# Designing a nanobody against a MerR family regulator

The target is a MerR family DNA-binding transcriptional regulator from Actinomycetes, possibly a single domain of it.

Target sequence: MPNETGYTQDPADELLAIGPTARELQVSVETIRRWDAEGKIRSQRTLGGQRRFRRGDVDELLARLRAGTSS

Starting nanobody, numbered sequentially along the chain: DVQLVESGGGLVQAGGSLGLSCAASGTTISGRIMGWYRQAPGKQREMVATSIADDGTLYADSAKGRFTISRDNAKNTVYLQMNSLKPEDTAVYYCNYRELGRGGLINAYWGQGTQVTVSS

Structure prediction before any mutation:
Amino acid sequence: MPNETGYTQDPADELLAIGPTARELQVSVETIRRWDAEGKIRSQRTLGGQRRFRRGDVDELLARLRAGTSS
Amino acid sequence: DVQLVESGGGLVQAGGSLGLSCAASGTTISGRIMGWYRQAPGKQREMVATSIADDGTLYADSAKGRFTISRDNAKNTVYLQMNSLKPEDTAVYYCNYRELGRGGLINAYWGQGTQVTVSS
Repeated sequence: MPNETGYTQDPADELLAIGPTARELQVSVETIRRWDAEGKIRSQRTLGGQRRFRRGDVDELLARLRAGTSS
Repeated sequence: DVQLVESGGGLVQAGGSLGLSCAASGTTISGRIMGWYRQAPGKQREMVATSIADDGTLYADSAKGRFTISRDNAKNTVYLQMNSLKPEDTAVYYCNYRELGRGGLINAYWGQGTQVTVSS
């Protein structure tokens, strides 16, 4: 989406399409859709209904898997 | 209640191989996030390999090319095959099951651990 403020420099706010998100998490697109429908991963929708995922959220999930922490 | 029981640890020479198993009860592992972690003396527990929702895997850099995580959903068991073992692989290895919830992982269930000792 266009950003009139020149918002360009925080990689955590980058929005990923479902394909790149699935690739980063090394799962299928179908798994990402299921997790989204179940509220297990946060998404935004474009005007055309396409899912977008925040880079920061994807990176946090990966970091939690790597750290072995529990809630 | 979820329970995880690791087995297969032992003493092995450098360059050798060892297979670990983790039997789960109280839940089915199909579609779940299952992982192997290790803790060496004086170090923090670290991820070795994670099997994500039956269709994904993550490996630590130290494990890539040498270790393979796999699962047998019919036996409710997850495995770690360790090849080309090195003394720095010496650690207690833990199996882990995770519940993914809003905003990330919420619960982790850990096994008791199995000791792997790699002699040079």

All structures and binding changes here are computed predictions, and none has been confirmed by measurement.

## 1. p.Leu105Gly

Problem: The starting nanobody is the first template. Its Leu105, in the CDR3 loop, grazes target Arg64. Does p.Leu105Gly affect binding?

Solution: It seems to: predicted binding weakens, and the template stays. The design has no reliable pose. So faint a contact hardly explains this, though glycine may make the loop too flexible.

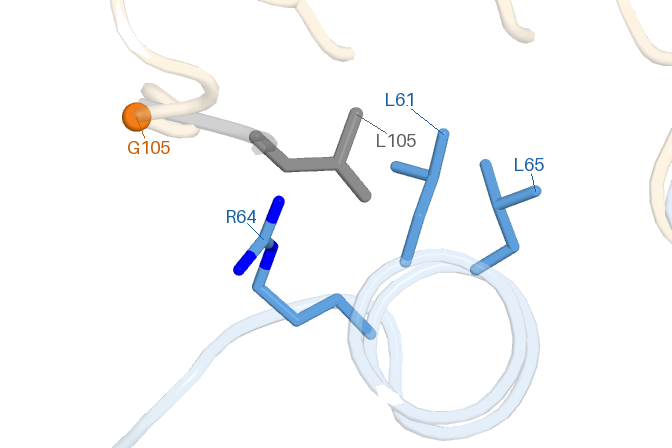
The p.Leu105Gly site, with the old side chain in gray, the new residue in orange and target Leu61, Arg64 and Leu65 in blue. In every panel, a dashed line is a polar contact in that particular model; the discussion ignores those that don't recur across predictions.

## 2. p.Ile52Leu and p.Leu100Gly

Problem: Binder Ile52 in CDR2 rests against target Val27, Trp35 and Leu65, and Leu100 in CDR3 against target Trp35 and Lys40. Do p.Ile52Leu and p.Leu100Gly hurt binding?

Solution: Yes, predicted binding suffers, and both are dropped. The binder cannot be placed with confidence. Reshaping one hydrophobic side chain and removing another may leave target Trp35 poorly covered, but their effects cannot be separated.

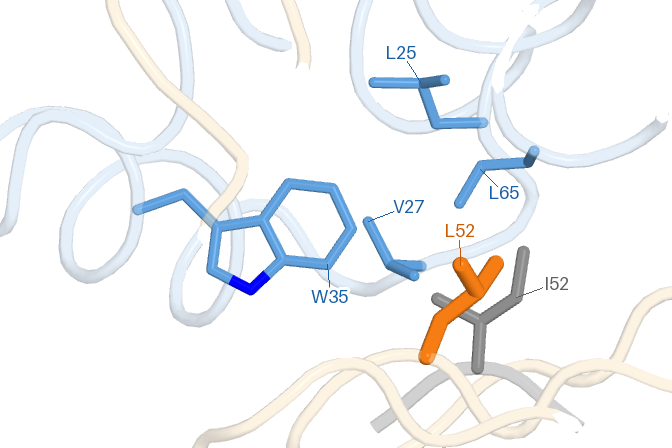
The p.Ile52Leu site with target Leu25, Val27, Trp35 and Leu65.

## 3. p.Tyr59Ile

Problem: Binder Tyr59 in CDR2 only brushes target Arg66. Is p.Tyr59Ile a gain, a loss or neutral?

Solution: Neutral in the prediction, so the template stands. Isoleucine makes no lasting target contact, suggesting that the tyrosine's light touch contributes little.

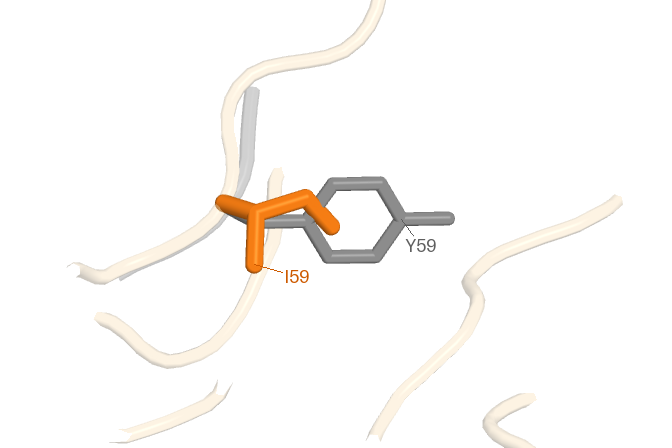
The p.Tyr59Ile site, with no target residue near enough to draw.

## 4. p.Leu58Tyr, p.Leu100Glu and p.Leu105Glu

Problem: Binder Leu58 in CDR2 lies against target Gln26, Leu62 and Leu65. Leu100 meets target Trp35 and Lys40, and Leu105 skims target Arg64. Characterise the outcome of p.Leu58Tyr, p.Leu100Glu and p.Leu105Glu.

Solution: Predicted binding is severely impaired, and none is kept. No dependable pose emerges. Tyrosine may crowd its site, or glutamate may be costly to bury despite the positive charges nearby.

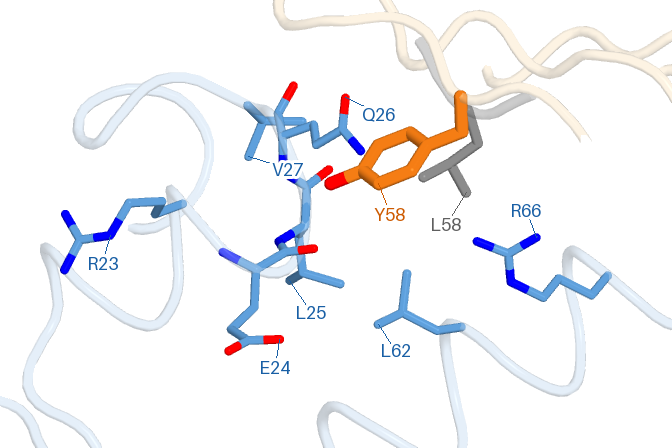
The p.Leu58Tyr variant laid onto the template's pose, near target Leu25, Gln26, Val27, Leu62 and Arg66.

## 5. p.Thr57Arg

Problem: Binder Thr57 in CDR2 lightly touches target Gln26. How does predicted affinity change with p.Thr57Arg?

Solution: Predicted affinity holds about steady, and the template is retained. Arginine touches target Gln26 just as lightly, while binder Trp110 picks up target Thr69. The long, charged side chain probably finds no partner.

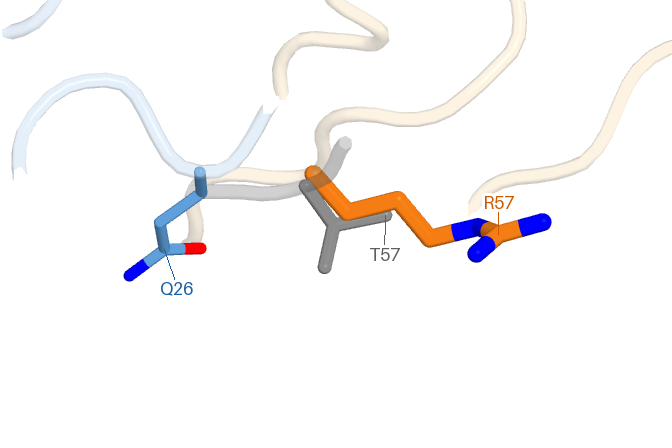
The p.Thr57Arg site beside target Gln26.

## 6. p.Asp55Phe, p.Leu58Ile and p.Tyr59Trp

Problem: In CDR2, binder Asp55 sits against target Val27 and Ser28 and hydrogen-bonds to target Ser28 and Thr31. Leu58 contacts target Gln26, Leu62 and Leu65, and Tyr59 grazes target Arg66. Do p.Asp55Phe, p.Leu58Ile and p.Tyr59Trp affect binding?

Solution: They seem to: predicted binding weakens greatly, and all are discarded. The pose becomes uncertain. Phenylalanine cannot replace aspartate's side-chain hydrogen bonds, a plausible cause, although the other mutations may contribute.

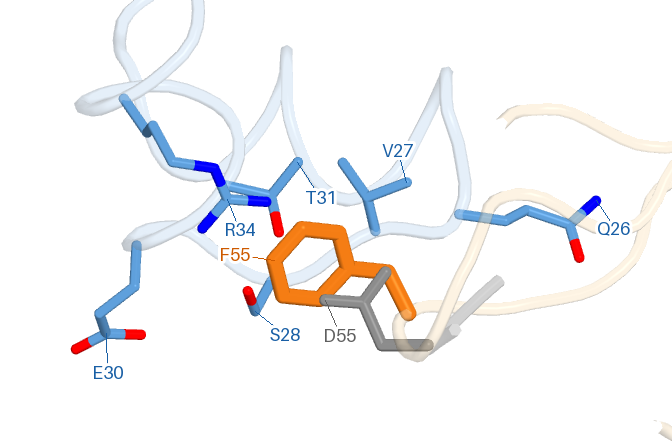
The p.Asp55Phe variant laid onto the template's pose, near target Val27, Ser28, Thr31 and Arg34.

## 7. p.Arg98Gln, p.Leu100Gln and p.Asn107Asp

Problem: In CDR3, binder Arg98 hydrogen-bonds to the backbone of target Thr69, Leu100 leans on target Trp35 and Lys40, and Asn107 has no stable contact. Do p.Arg98Gln, p.Leu100Gln and p.Asn107Asp hurt binding?

Solution: No, they are predicted to help, and this design becomes the template. Gln98 hydrogen-bonds to target Thr69 and the Leu65 backbone, fitting against both and Gly68. Gln100 keeps leucine's partners, and Asp107 grazes target Thr69. Glutamine's amide may suit the exposed backbone where the target's helix ends, but no mutation is isolated here.

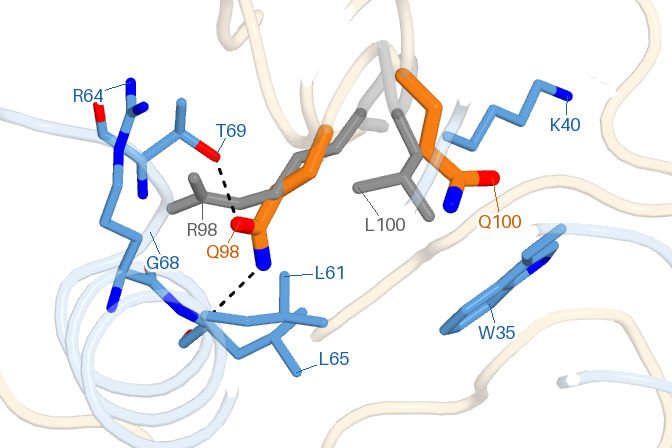
The p.Arg98Gln and p.Leu100Gln sites with target Trp35, Lys40, Leu65, Gly68 and Thr69.

## 8. p.Gln100Phe, p.Gly103Asn and p.Leu105Phe

Problem: Binder Gln100 contacts target Trp35 and Lys40, and Gly103 shares a backbone hydrogen bond with target Gly39. Leu105 now nestles against target Leu61, Arg64, Leu65 and Thr69, its backbone bonded to Arg64. Are p.Gln100Phe, p.Gly103Asn and p.Leu105Phe a gain, a loss or neutral?

Solution: A predicted loss, so the template stays. Phe100 keeps the same partners, but Asn103 loses steady contact and Phe105 only skims target Arg64. The larger side chains may push CDR3 out of its close fit.

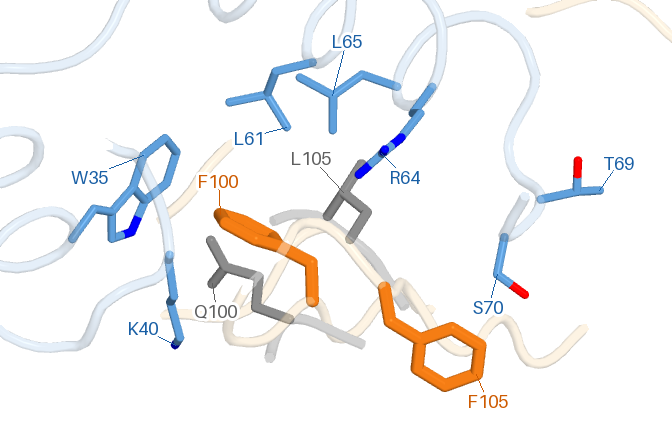
The p.Leu105Phe and p.Gln100Phe sites with target Trp35, Lys40, Leu61, Arg64 and Leu65.

## 9. p.Gln100Leu

Problem: Binder Gln100 lies against target Trp35 and Lys40. Characterise the outcome of p.Gln100Leu, a return to the starting residue.

Solution: Predicted binding improves, giving a new template. Leucine also reaches target Leu61, and its backbone hydrogen-bonds to target Lys40. Binder Tyr37 gains contacts with target Arg66 and Ala67, though some packing elsewhere is lost. Leucine probably suits this hydrophobic patch better than an amide, so design 7's gain likely came from position 98, 107 or both.

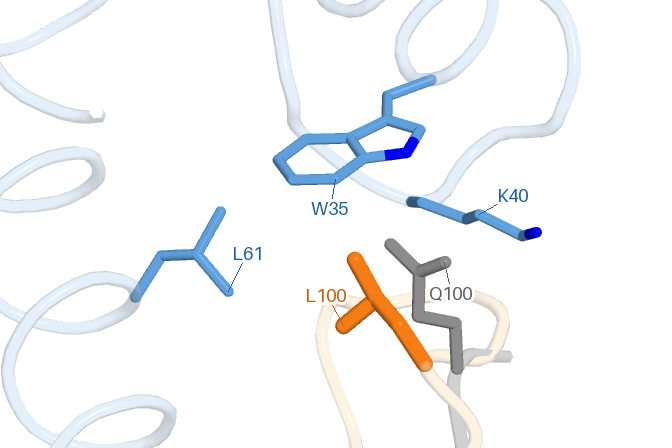
The p.Gln100Leu site with target Trp35, Lys40 and Leu61.

## 10. p.Gly56Leu

Problem: Binder Gly56 in CDR2 makes slight contact with target Gln26. How does predicted affinity change with p.Gly56Leu?

Solution: Predicted affinity falls, and glycine stays. Leucine presses against target Gln26, Val27 and Ser28, but binder Asp55 loses target Val27 and its bond to the Ser28 backbone, and binder Ile33 loses target Leu65. The added bulk seems to displace more useful contacts.

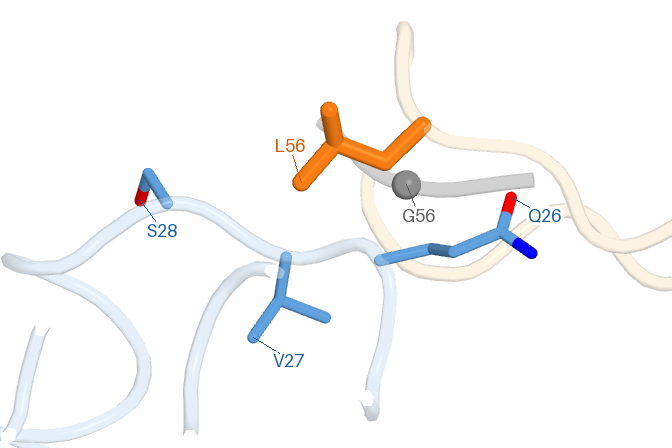
The p.Gly56Leu site with target Gln26, Val27 and Ser28.

## 11. p.Thr57Ala and p.Ile106Leu

Problem: Binder Thr57 now hydrogen-bonds through its backbone to target Gln26. Ile106 in CDR3 rests on target Arg64 and Leu65, its backbone bonded to target Ser71. Do p.Thr57Ala and p.Ile106Leu affect binding?

Solution: They seem to: predicted binding weakens sharply, and neither is kept. Ala57 merely brushes target Gln26, Leu106 retains only target Arg64, and binder Tyr37 loses target Arg66 and Ala67. Either mutation could be loosening the interface.

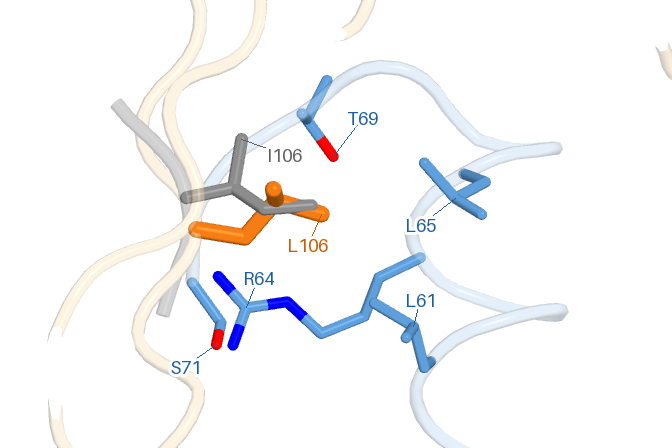
The p.Ile106Leu site with target Leu61, Arg64, Leu65, Thr69 and Ser71.

## 12. p.Ile106Leu

Problem: The template's Ile106 contacts target Arg64, Leu65 and Ser71. Does p.Ile106Leu alone hurt binding?

Solution: Yes, predicted binding suffers badly, so isoleucine stays. Leucine keeps those contacts, yet binder Tyr37 loses its hold on target Arg66 and its bond to the Gly68 backbone. Isoleucine's branch near the backbone may help align the surrounding interface. This mutation could suffice to explain design 11.

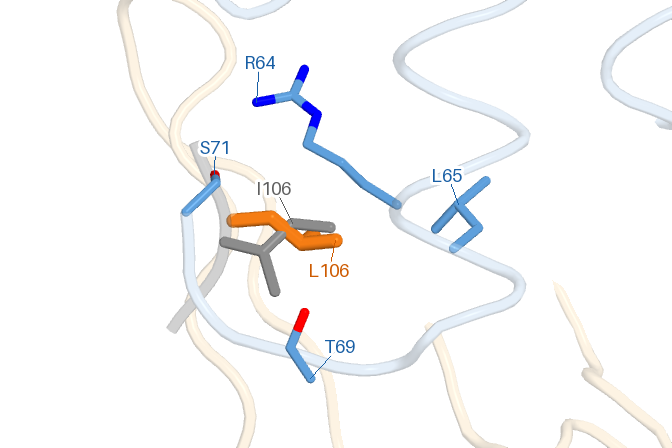
The lone p.Ile106Leu mutation with target Arg64, Leu65, Thr69 and Ser71.

## 13. p.Thr57Gln, p.Gln98Asn and p.Arg102Trp

Problem: Binder Thr57 bonds to target Gln26. Gln98 hydrogen-bonds to the target Leu65 backbone and touches Gly68, while Arg102 in CDR3 skims target Glu38, Gly39 and Lys40. Are p.Thr57Gln, p.Gln98Asn and p.Arg102Trp a gain, a loss or neutral?

Solution: A large predicted loss, leaving the template unchanged. Trp102 finds target Arg42, but Gln57 only grazes target Gln26, Asn98 only grazes target Ser70, and binder Tyr37 loses target Arg66. Asparagine may be too short to bond as glutamine does, though it is not tested alone.

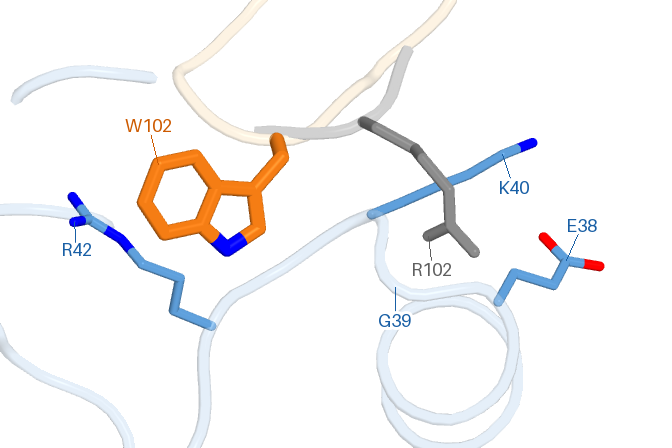
The p.Arg102Trp site with target Glu38, Gly39, Lys40 and Arg42.

## 14. p.Gly101Leu and p.Leu105Arg

Problem: In CDR3, binder Gly101 brushes target Gly39 and Lys40, and Leu105 now lies against target Ser71. Characterise the outcome of p.Gly101Leu and p.Leu105Arg.

Solution: Predicted binding improves, and both enter the template. The new residues keep the same partners, while binder Gly103 loses a backbone bond to target Arg64, so the contacts do not explain the gain. Replacing glycine might steady the loop, or arginine might suit the polar end of the target chain.

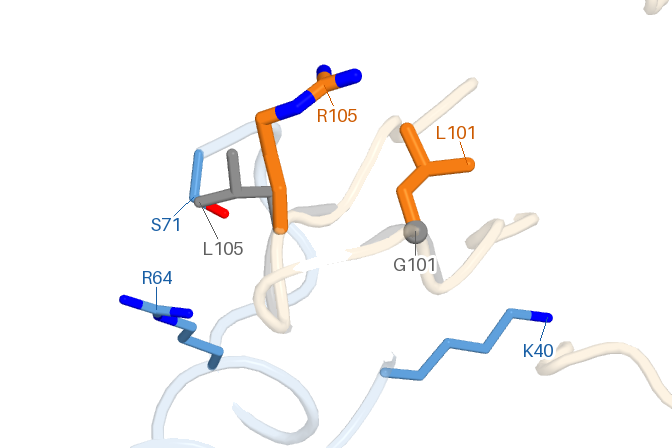
The p.Leu105Arg and p.Gly101Leu sites with target Lys40, Arg64 and Ser71.

## 15. p.Leu58Thr and p.Asn96Lys

Problem: Binder Leu58 sits against target Gln26 and Leu62, and Asn96 in CDR3 hydrogen-bonds to the target Gly68 backbone. How does predicted affinity change with p.Leu58Thr and p.Asn96Lys?

Solution: Predicted affinity falls steeply, and both are dropped. Thr58 just reaches target Gln26 and Arg66, Lys96 bonds to the target Ala67 backbone instead, and binder Tyr37 and Gln98 lose contacts with target Gly68. Threonine may underfill its site, or the longer lysine may shift the target's tail.

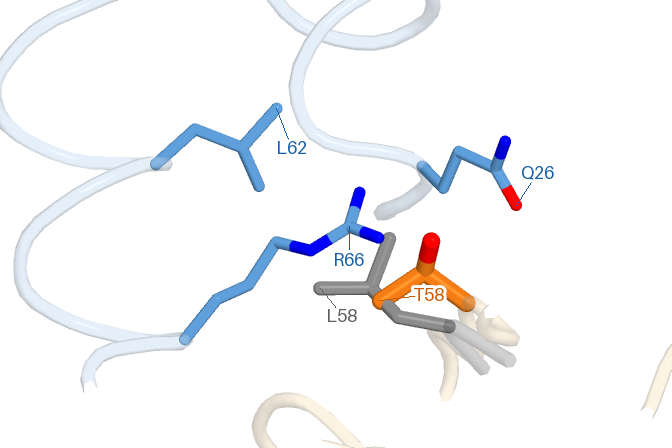
The p.Leu58Thr site with target Gln26, Leu62 and Arg66.

## 16. p.Asp55Asn, p.Leu100Val and p.Leu101Met

Problem: Binder Asp55 hydrogen-bonds to target Ser28 and Thr31, Leu100 engages target Trp35 and Lys40, and Leu101 grazes target Gly39 and Lys40. Do p.Asp55Asn, p.Leu100Val and p.Leu101Met affect binding?

Solution: They seem to: predicted binding weakens greatly, and the template stands. Val100 keeps leucine's contacts and Met101 skims target Lys40, but Asn55 loses the hydrogen bonds and only brushes target Gln26. Binder Ile52 also leaves target Trp35. The target's hydroxyl and backbone donors may need a charged acceptor, though the other mutations could share the blame.

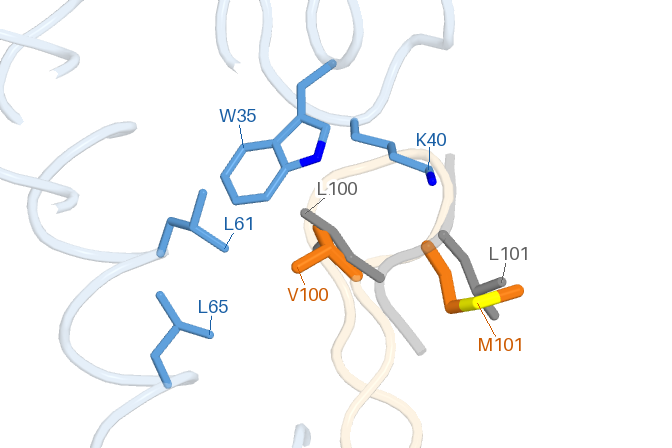
The p.Leu100Val and p.Leu101Met sites with target Trp35, Lys40, Leu61 and Leu65.

## 17. p.Gly31Asn

Problem: Binder Gly31 in CDR1 has no persistent target contact. Does p.Gly31Asn hurt binding?

Solution: No, it is essentially neutral in the prediction, and is not carried forward. Asparagine only grazes target Arg34, probably too far toward the rim to matter.

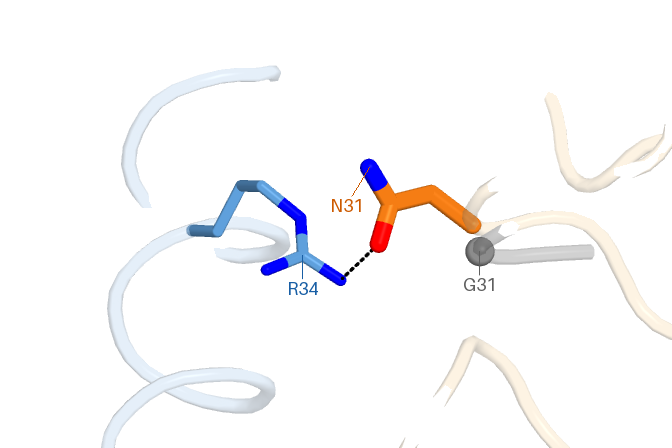
The p.Gly31Asn site beside target Arg34.

## 18. p.Ile33Val, p.Gln98Phe and p.Ile106Tyr

Problem: Binder Ile33 in CDR1 touches target Leu65, Gln98 bonds to that residue's backbone and meets target Gly68, and Ile106 contacts target Arg64, Leu65 and Ser71. Are p.Ile33Val, p.Gln98Phe and p.Ile106Tyr a gain, a loss or neutral?

Solution: A large predicted loss, and none is kept. Val33 still touches target Leu65. Phe98 covers target Arg64, Leu65 and Gly68 without the hydrogen bond, and Tyr106 trades target Leu65 for Leu61. Binder Leu100 and Gly104 lose backbone bonds to target Lys40, suggesting that the rings displace CDR3.

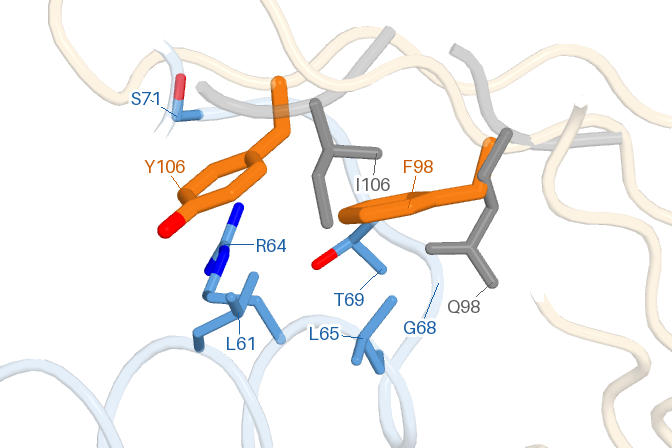
The p.Ile106Tyr and p.Gln98Phe sites with target Leu61, Arg64, Leu65, Gly68 and Ser71.

## What this target wants from a binder

Design 14 is the best overall, carrying p.Arg98Gln, p.Gly101Leu, p.Leu105Arg and p.Asn107Asp. It is predicted to bind far better than the starting nanobody, with a confidently modelled interface.

Final sequence: DVQLVESGGGLVQAGGSLGLSCAASGTTISGRIMGWYRQAPGKQREMVATSIADDGTLYADSAKGRFTISRDNAKNTVYLQMNSLKPEDTAVYYCNYQELLRGGRIDAYWGQGTQVTVSS

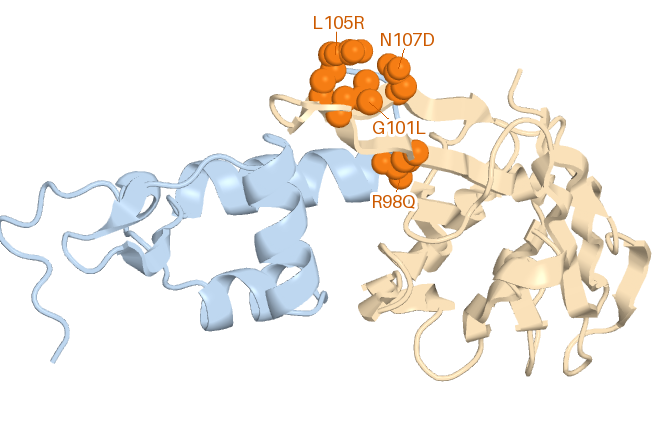
The final complex, with the target pale blue, the binder pale orange and side chains that differ from the start as orange spheres.

The predictions favor medium-sized aliphatic side chains over the target's hydrophobic face: binder Ile33 on target Leu65, Ile52 on target Val27 and Trp35, Leu58 on target Leu62, Leu100 on target Trp35 and Lys40, and Ile106 on target Arg64 and Leu65. Single mutations support leucine over glutamine at binder position 100 and, strongly, isoleucine over leucine at 106.

Around this core they favor well-placed hydrogen bonds. Binder Asp55 pairs with target Ser28 and Thr31, while binder Asn96, Gln98 and framework Tyr37 hold the target backbone between Leu65 and Gly68. Binder Gly103 and Gly104 lay their backbone against target Gly39 and Lys40. Leu101 and Arg105 are favored as a pair, and binder positions 31, 57 and 59 each tolerate a lone substitution.

The predictions argue against bulk at binder position 56 and glycine at 105. With less certainty, since these mutations come in groups, they also discourage replacing binder Asp55 or Leu58, shortening Gln98, and crowding CDR3 with aromatic rings.